# Designing a minibinder against a PTS transporter EIIA subunit

The target is an EIIA subunit from Bacillales, possibly one domain of a longer protein. EIIA proteins relay phosphate in the bacterial phosphotransferase system for sugar uptake.

Target sequence: MMKLLSINNIHCNISANTKEDVFQIIAKIAVENGYAISADKVVKGLLEREAESTTGFLEGFAIPHTKNETIQHPGIIVQTMEKGVEWESLDSLPARFIIALLIPDNEAGTAHLKYLSTIAKMLMHKEVRDQLIQAEKEQQIYDILLEYLND

Starting binder, 90 residues: HKKRDKEKLFEVFLPYIIYIVNEPFYAKRNGEDDGKDLFFLFFDDFDDDFDDFLVEDFLDVIDEAGEDETFDEVADKVVDVLVDYAEDDD

Predicted structure:
């Protein structure tokens, strides 16, 4: 059974120039790790969601997300960026910590809103943001997220 | 209200809604009258997208919160209002 969070979904120090470059990397990981069938549809879904309103949050965090048919299992994919990527964030800061949420179309009702609220609520806490930004390795990020995203 | 898929509307705005609840939540605890500027700017910009009763329900959650309630607890109540609204079939 595919897990929402896996260490294999977390990659640190990624080099990318644009938001779309980041989406291409997320989509590749999603297909490689079995969360989605078509990388092109993942990228399209992320771009379509982004066009409605920015997913740039605050303090260098972004929560790109999509609910679409190519996604087979709910999944969180995390990337930290070697340098900030422009994301039109609410506070105008470039994105350095990307938490992507991928949801199948057939997920029950409003369950995906629960995942989104949990991530956003977690990120409202400075101590959590500081721990995540200060983490140097994928395992440290995984351990922090598991603590705060667990039921 | 059925103008838009309510579920998709909240998918777009939920993280931002949690972000903007922060201002009035802490302003209330600090006794500040003007701690709702971001909150009202958001809902003014999207007045066509959000039911006036929904906005009032958000404010009620924030204004009725006890002094011992944490941000997480108040945010959870705001999310419950959104989920109930999204599931309401009118």

The target's site combines a helical face from His112 to Met124, loops bearing Phe57, Leu58 and Leu90, and a polar edge of Arg49, Glu52, His65 and Lys67. The binder meets it with helices 1 and 4. Every structure and binding effect described here is computed, not measured. Each trial alters the baseline, the best design so far.

## Helix 1 and the hydrophobic patch

Trial 1 makes R4L/L14M/P15L. The binder's Arg4 has no lasting contact, its Leu14 rests on the target's Leu113, Leu116 and Ser117, and its Pro15 on Phe57 and Leu116. Predicted binding is much weaker, and the baseline stays. No reliable pose emerges. Leucine may be too large for proline's space, though the three changes cannot be separated.

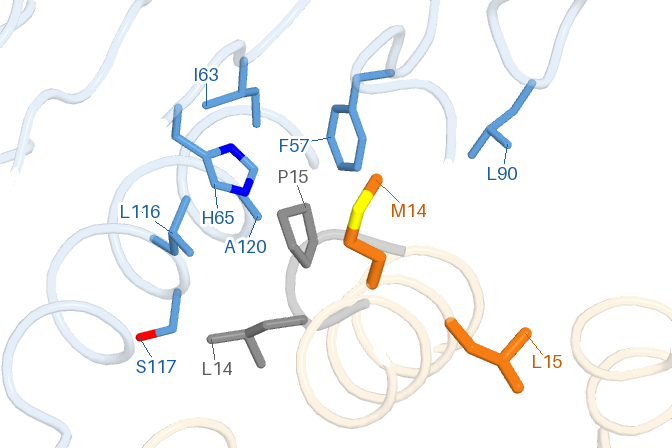
L14M and P15L overlaid on the earlier pose near target Phe57 and Leu116, with old side chains gray, new ones orange and target residues blue. Dashes in these pictures mark polar contacts in a single prediction; some don't hold up in repeat predictions, and the text doesn't count them.

Trial 2 tests E7I/V12L/Y19P. Glu7 grazes the target's Lys67, Val12 lies against Arg49 and Glu52 with a backbone hydrogen bond to Arg49, and Tyr19 covers Phe57, Leu58, Leu90 and Met124. The variant scores below the baseline and is dropped. Its placement is uncertain, but proline removes a broad aromatic surface and may bend the helix.

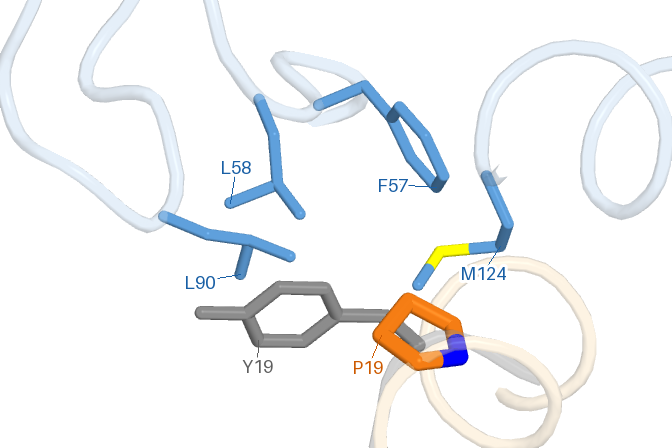
Y19P beside target Phe57, Leu58, Leu90 and Met124.

In trial 3, L14Y/D72W replaces the leucine on the target's helix and an aspartate that touches its Lys121 and hydrogen-bonds to His125. The pair is predicted to destabilize the complex severely. The model cannot place this binder with confidence; either large ring could crowd the interface.

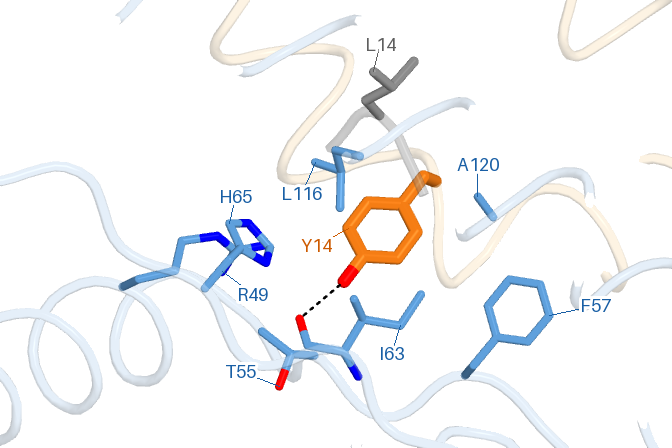
L14Y among target residues including Phe57, Ile63, His65 and Leu116.

Trial 4, F10Y/L14Y/P15V, alters the binder residues that together cover the target's Leu113, Leu116, Ser117 and Phe57. Expected affinity falls sharply, and no pose is dependable. Tyrosine brings hydroxyl groups to a largely nonpolar surface, and a second loss with Tyr14 suggests, without proving, that it fits poorly.

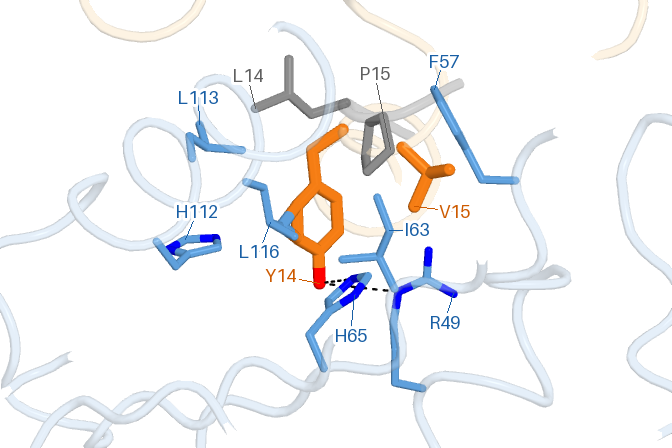
L14Y and P15V near target Phe57, Leu113 and Leu116.

Trial 5 combines R4E/I18V. Arg4 has no steady partner, while Ile18 sits on the target's Ser117 and Ala120. This design scores far below the baseline and lacks a trustworthy pose. The contacts do not explain so large an effect.

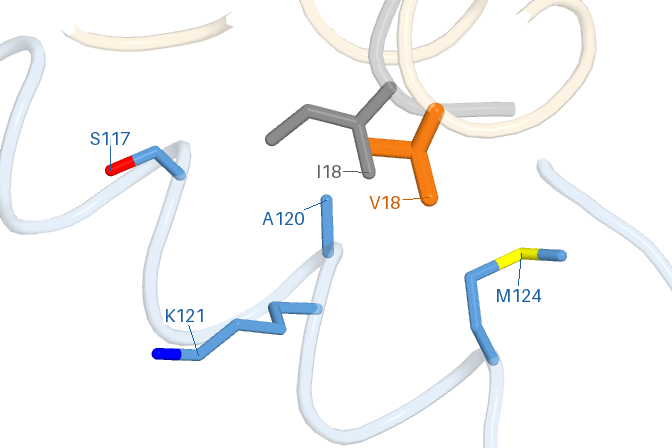
I18V facing target Ser117, Ala120, Lys121 and Met124.

Trial 6 introduces E11R/Y19F. Glu11 makes a backbone hydrogen bond with the target's His65, and Tyr19 spans the patch around Phe57. Predicted binding is far weaker, so the starting design remains the baseline. With no settled pose, the cause is uncertain: arginine may be repelled by the target's Arg49 and Lys67, or the lost tyrosine hydroxyl may matter.

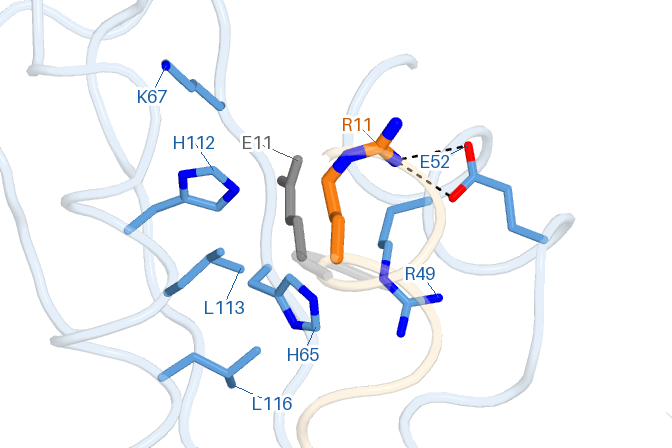
E11R near target Arg49, His65, Lys67 and His112.

## Helix 1 and the end of helix 4

Trial 7 makes L14M/Y16R/A86I. Leu14 lies on the target's helix, Tyr16 touches its Leu90, and Ala86 has no regular contact. The set is predicted to stabilize the complex and becomes the baseline.

Met14 keeps leucine's partners, Arg16 retains Leu90 and hydrogen-bonds to Ser53, and Ile86 reaches Thr110. The binder's Pro15 also gains the target's Ile63, while Tyr19 loses Leu90. The added contacts may explain the gain, though no change is tested alone. Methionine's acceptance here shifts suspicion in trial 1 toward R4L or P15L.

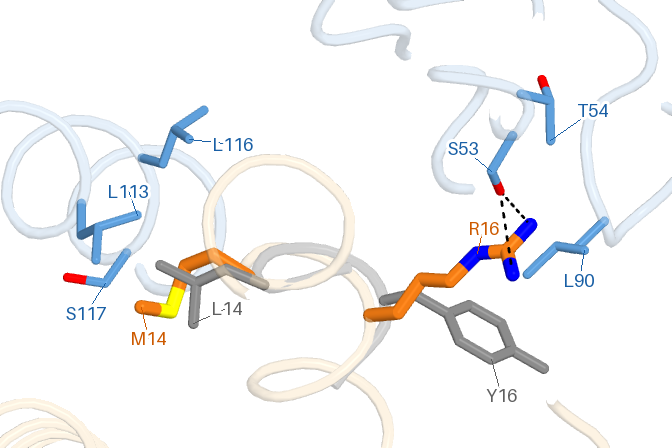
L14M and Y16R with target Ser53, Leu90, Leu113, Leu116 and Ser117.

Trial 8 tries R4L/V12L, changing an arginine without a steady partner and the valine against the target's Arg49 and Glu52. The changes are expected to reduce affinity greatly, and the pose is unresolved. A longer side chain at 12 might disturb the close backbone approach to Arg49, but R4L could also contribute.

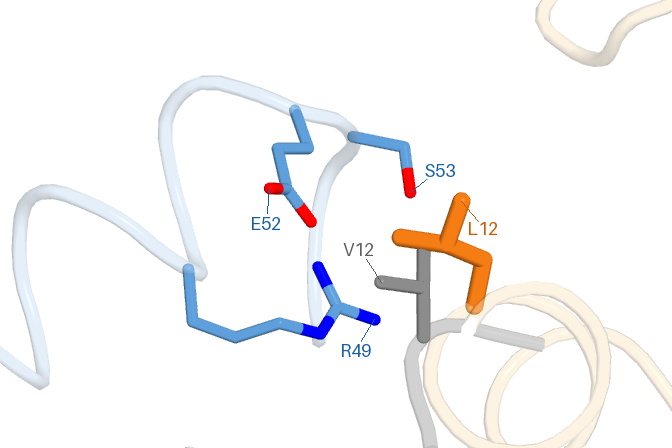
V12L beside target Arg49, Glu52 and Ser53.

Trial 9, V12L/Y19P, changes the same valine along with Tyr19, now on the target's Phe57, Leu58 and Met124. It scores far below the baseline, again without a credible pose. Trial 2 also lost with this pair, so E7I is not needed to explain that result.

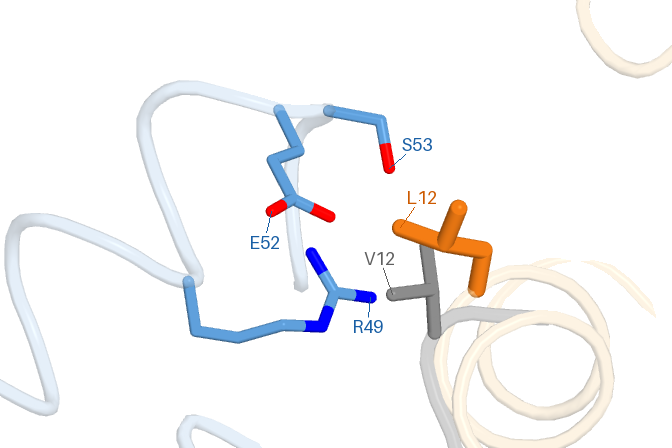
V12L in the space next to target Arg49, Glu52 and Ser53.

Trial 10 tests E7I/N22H/V83I. Glu7 now brushes the target's Gly109, His112 and Leu113, Asn22 touches Met124, and Val83 touches Thr110. Predicted binding is stronger, and all three changes carry forward.

Ile7 joins Ile83 on Thr110, and His22 stays on Met124. The binder's unchanged Glu11 gains a salt bridge with Lys67, a hydrogen bond to His112 and contact with Leu113. Fuller nonpolar cover around Thr110 and a better-placed Glu11 are plausible reasons.

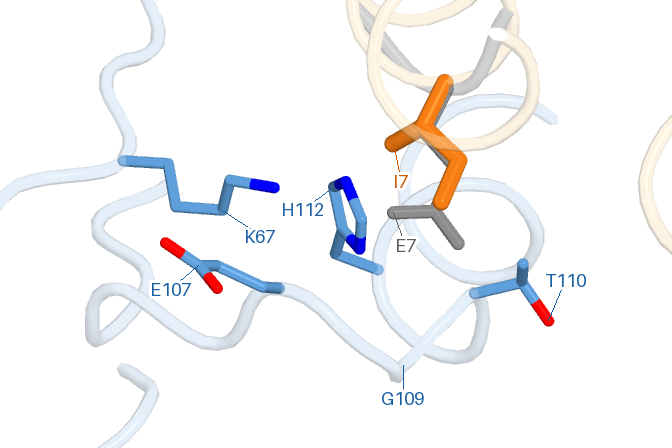
E7I near target Lys67, Gly109, Thr110 and His112.

## Helix 4 against Lys121 and Met124

Trial 11 combines R4Y/F71W. Arg4 still lacks a steady contact, and Phe71 leans on the target's Met124. The pair is predicted to destabilize the complex and is set aside. Tyr4 finds no partner, Trp71 keeps Met124, and the binder's Ile7 loses Thr110. The larger ring gains no new partner and may shift the binder.

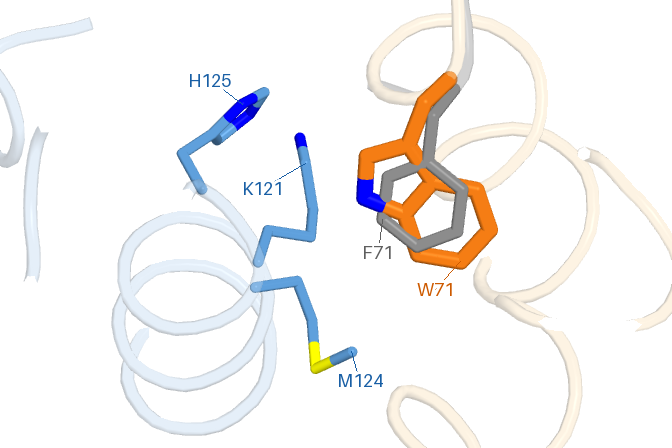
F71W beside target Lys121, Met124 and His125.

Trial 12 makes F58I/A75V. The binder's Phe58, in helix 3, has no steady target contact, while Ala75 touches the target's Lys121. The variant scores above the baseline and replaces it. Ile58 remains off the interface and Val75 stays on Lys121; Pro15 gains Ala120, and Ile18 gives up Lys121. Valine may cover the lysine's hydrocarbon stem better, although F58I could act through the binder's fold.

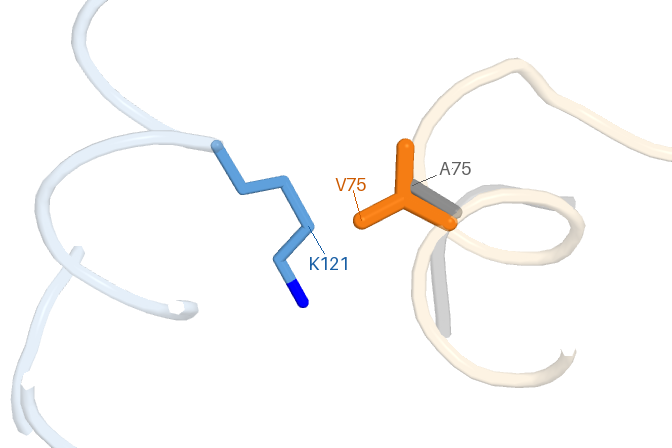
A75V against target Lys121.

## The middle of helix 1

Trial 13 introduces K8Q/P15W. Lys8 forms a salt bridge with the target's Glu52, and Pro15 nestles among Phe57, Ile63, Leu116 and Ala120. Predicted binding is weaker, and the baseline holds.

Gln8 loses the bridge. Trp15 lies against Thr55, Gly56, Phe57 and Leu90, while the binder's Arg16 loses Leu90 and its Tyr19 loses Phe57. The ring seems too large for proline's niche and appears to displace its neighbours.

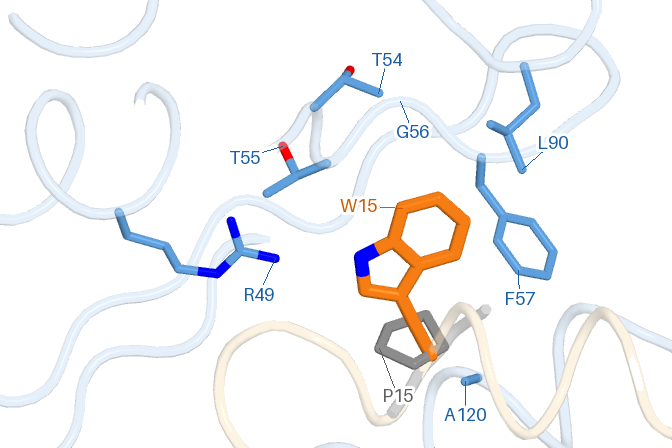
P15W with target Thr55, Gly56, Phe57 and Leu90.

Trial 14, P15R/Y19W, replaces that proline and the tyrosine on the target's Phe57, Leu58 and Met124. Expected affinity drops steeply.

Arg15 hydrogen-bonds to Ser53 and the Thr54 backbone but sits near the like-charged Arg49, and Trp19 touches only Leu90. The binder's Glu11 trades its links to His65, Lys67 and Leu113 for Arg49 and Leu116, and its Ile17 meets Met124. The helix appears to have shifted, with new polar bonds failing to repay the lost hydrophobic fit.

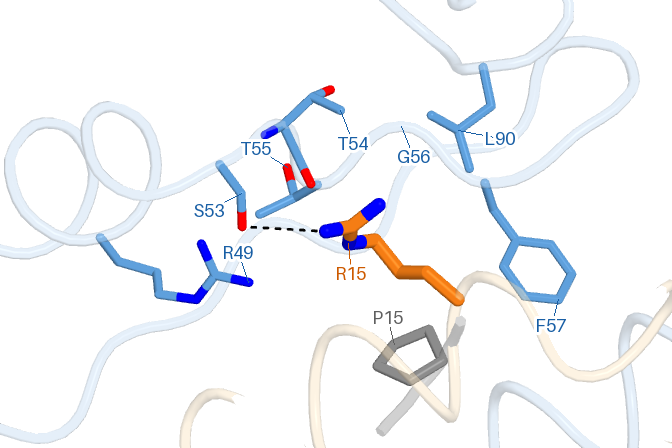
P15R near target Arg49, Ser53, Thr54 and Thr55.

Trial 15 tests I18V/I62V. Ile18 rests on the target's Ser117 and Ala120, and Ile62, in helix 3, has no steady target contact. The changes are expected to enhance affinity, and both are kept.

Val18 holds both partners and adds Lys121, while Val62 stays off the interface. The binder's Glu11 loses Leu113 and its Val79 loses Ser117, so the contacts offer no clear explanation. Since I18V also appears in trial 5, that loss probably reflects R4E or the different background.

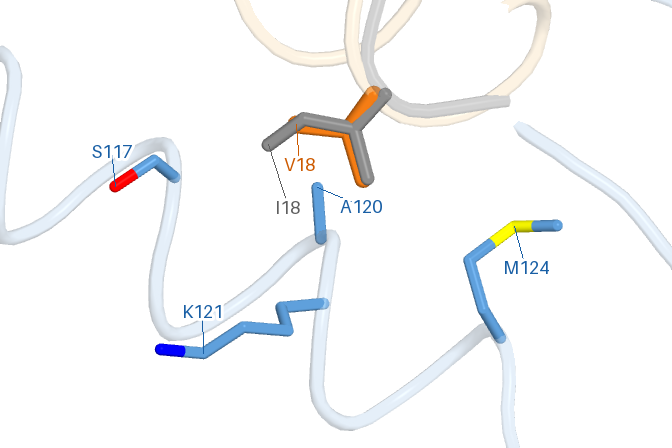
I18V with target Ser117, Ala120, Lys121 and Met124.

Trial 16 makes R16K/F71Q. In the baseline, Arg16 lies on the target's Leu90 and Phe71 on Met124. The variant scores far below it and is discarded.

Lys16 hydrogen-bonds to Ser53 but leaves Leu90, and Gln71 only skims Met124. The binder's Glu11 moves from Lys67 and His112 toward Arg49 and Leu116, Pro15 gains Thr55, and Val12 loses its backbone bond to Arg49. Giving up two nonpolar contacts may let the binder slide.

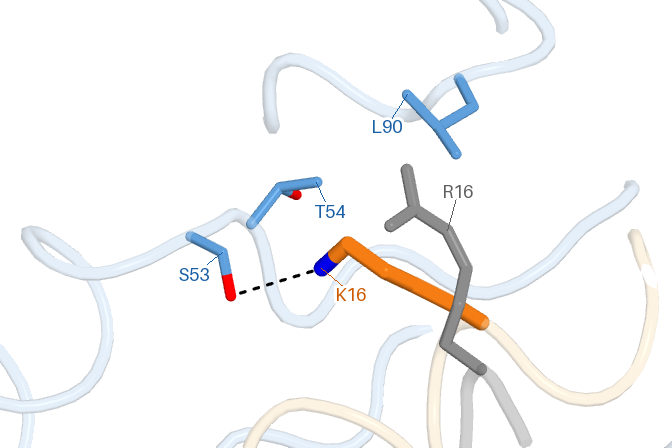
R16K near target Ser53, Thr54 and Leu90.

## What the target wants

The best design comes from trial 15 and carries E7I/L14M/Y16R/I18V/N22H/F58I/I62V/A75V/V83I/A86I. Its interface is confidently modelled, and its predicted binding is much stronger than that of the starting design.

Final binder: HKKRDKIKLFEVFMPRIVYIVHEPFYAKRNGEDDGKDLFFLFFDDFDDDFDDFLVEDILDVVDEAGEDETFDEVVDKVVDVLIDYIEDDD

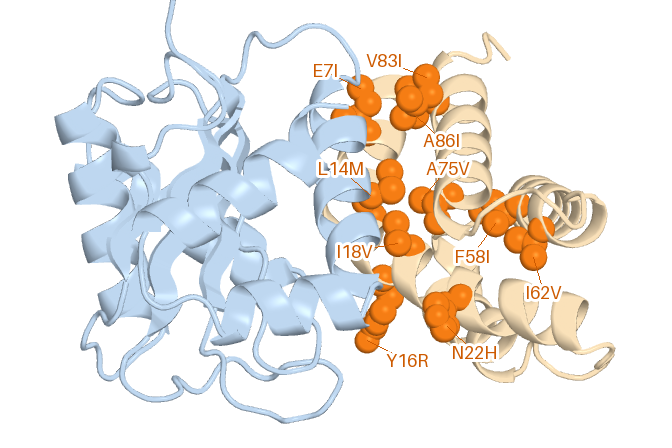
The whole final complex, with the target pale blue, the binder pale orange and side chains that differ from the start as orange spheres.

The predictions favor a closely fitted, mostly nonpolar face on the binder's helix 1: Phe10 and Met14 on the target's Leu113, compact Pro15 on Phe57 and Ile63, Arg16 along Leu90, Val18 on Ala120, and Tyr19 across Phe57, Leu58 and Met124. At the polar edge, they favor binder Lys8 opposite Glu52, Glu11 by Lys67 and His112, and a small Val12 against Arg49.

On helix 4, the favored binder has Phe71 on the target's Met124, Val75 and acidic residues at 72 and 76 around Lys121, and isoleucines at 83 and 86 on Thr110.

The predictions disfavor tyrosine at binder position 14, leucine at 12, positive charge at 11, and replacing Pro15, Tyr19 or Phe71. Every variant that replaces Arg4 also scores lower, for reasons its contacts do not reveal. Because changes always come in groups, these preferences remain inferences.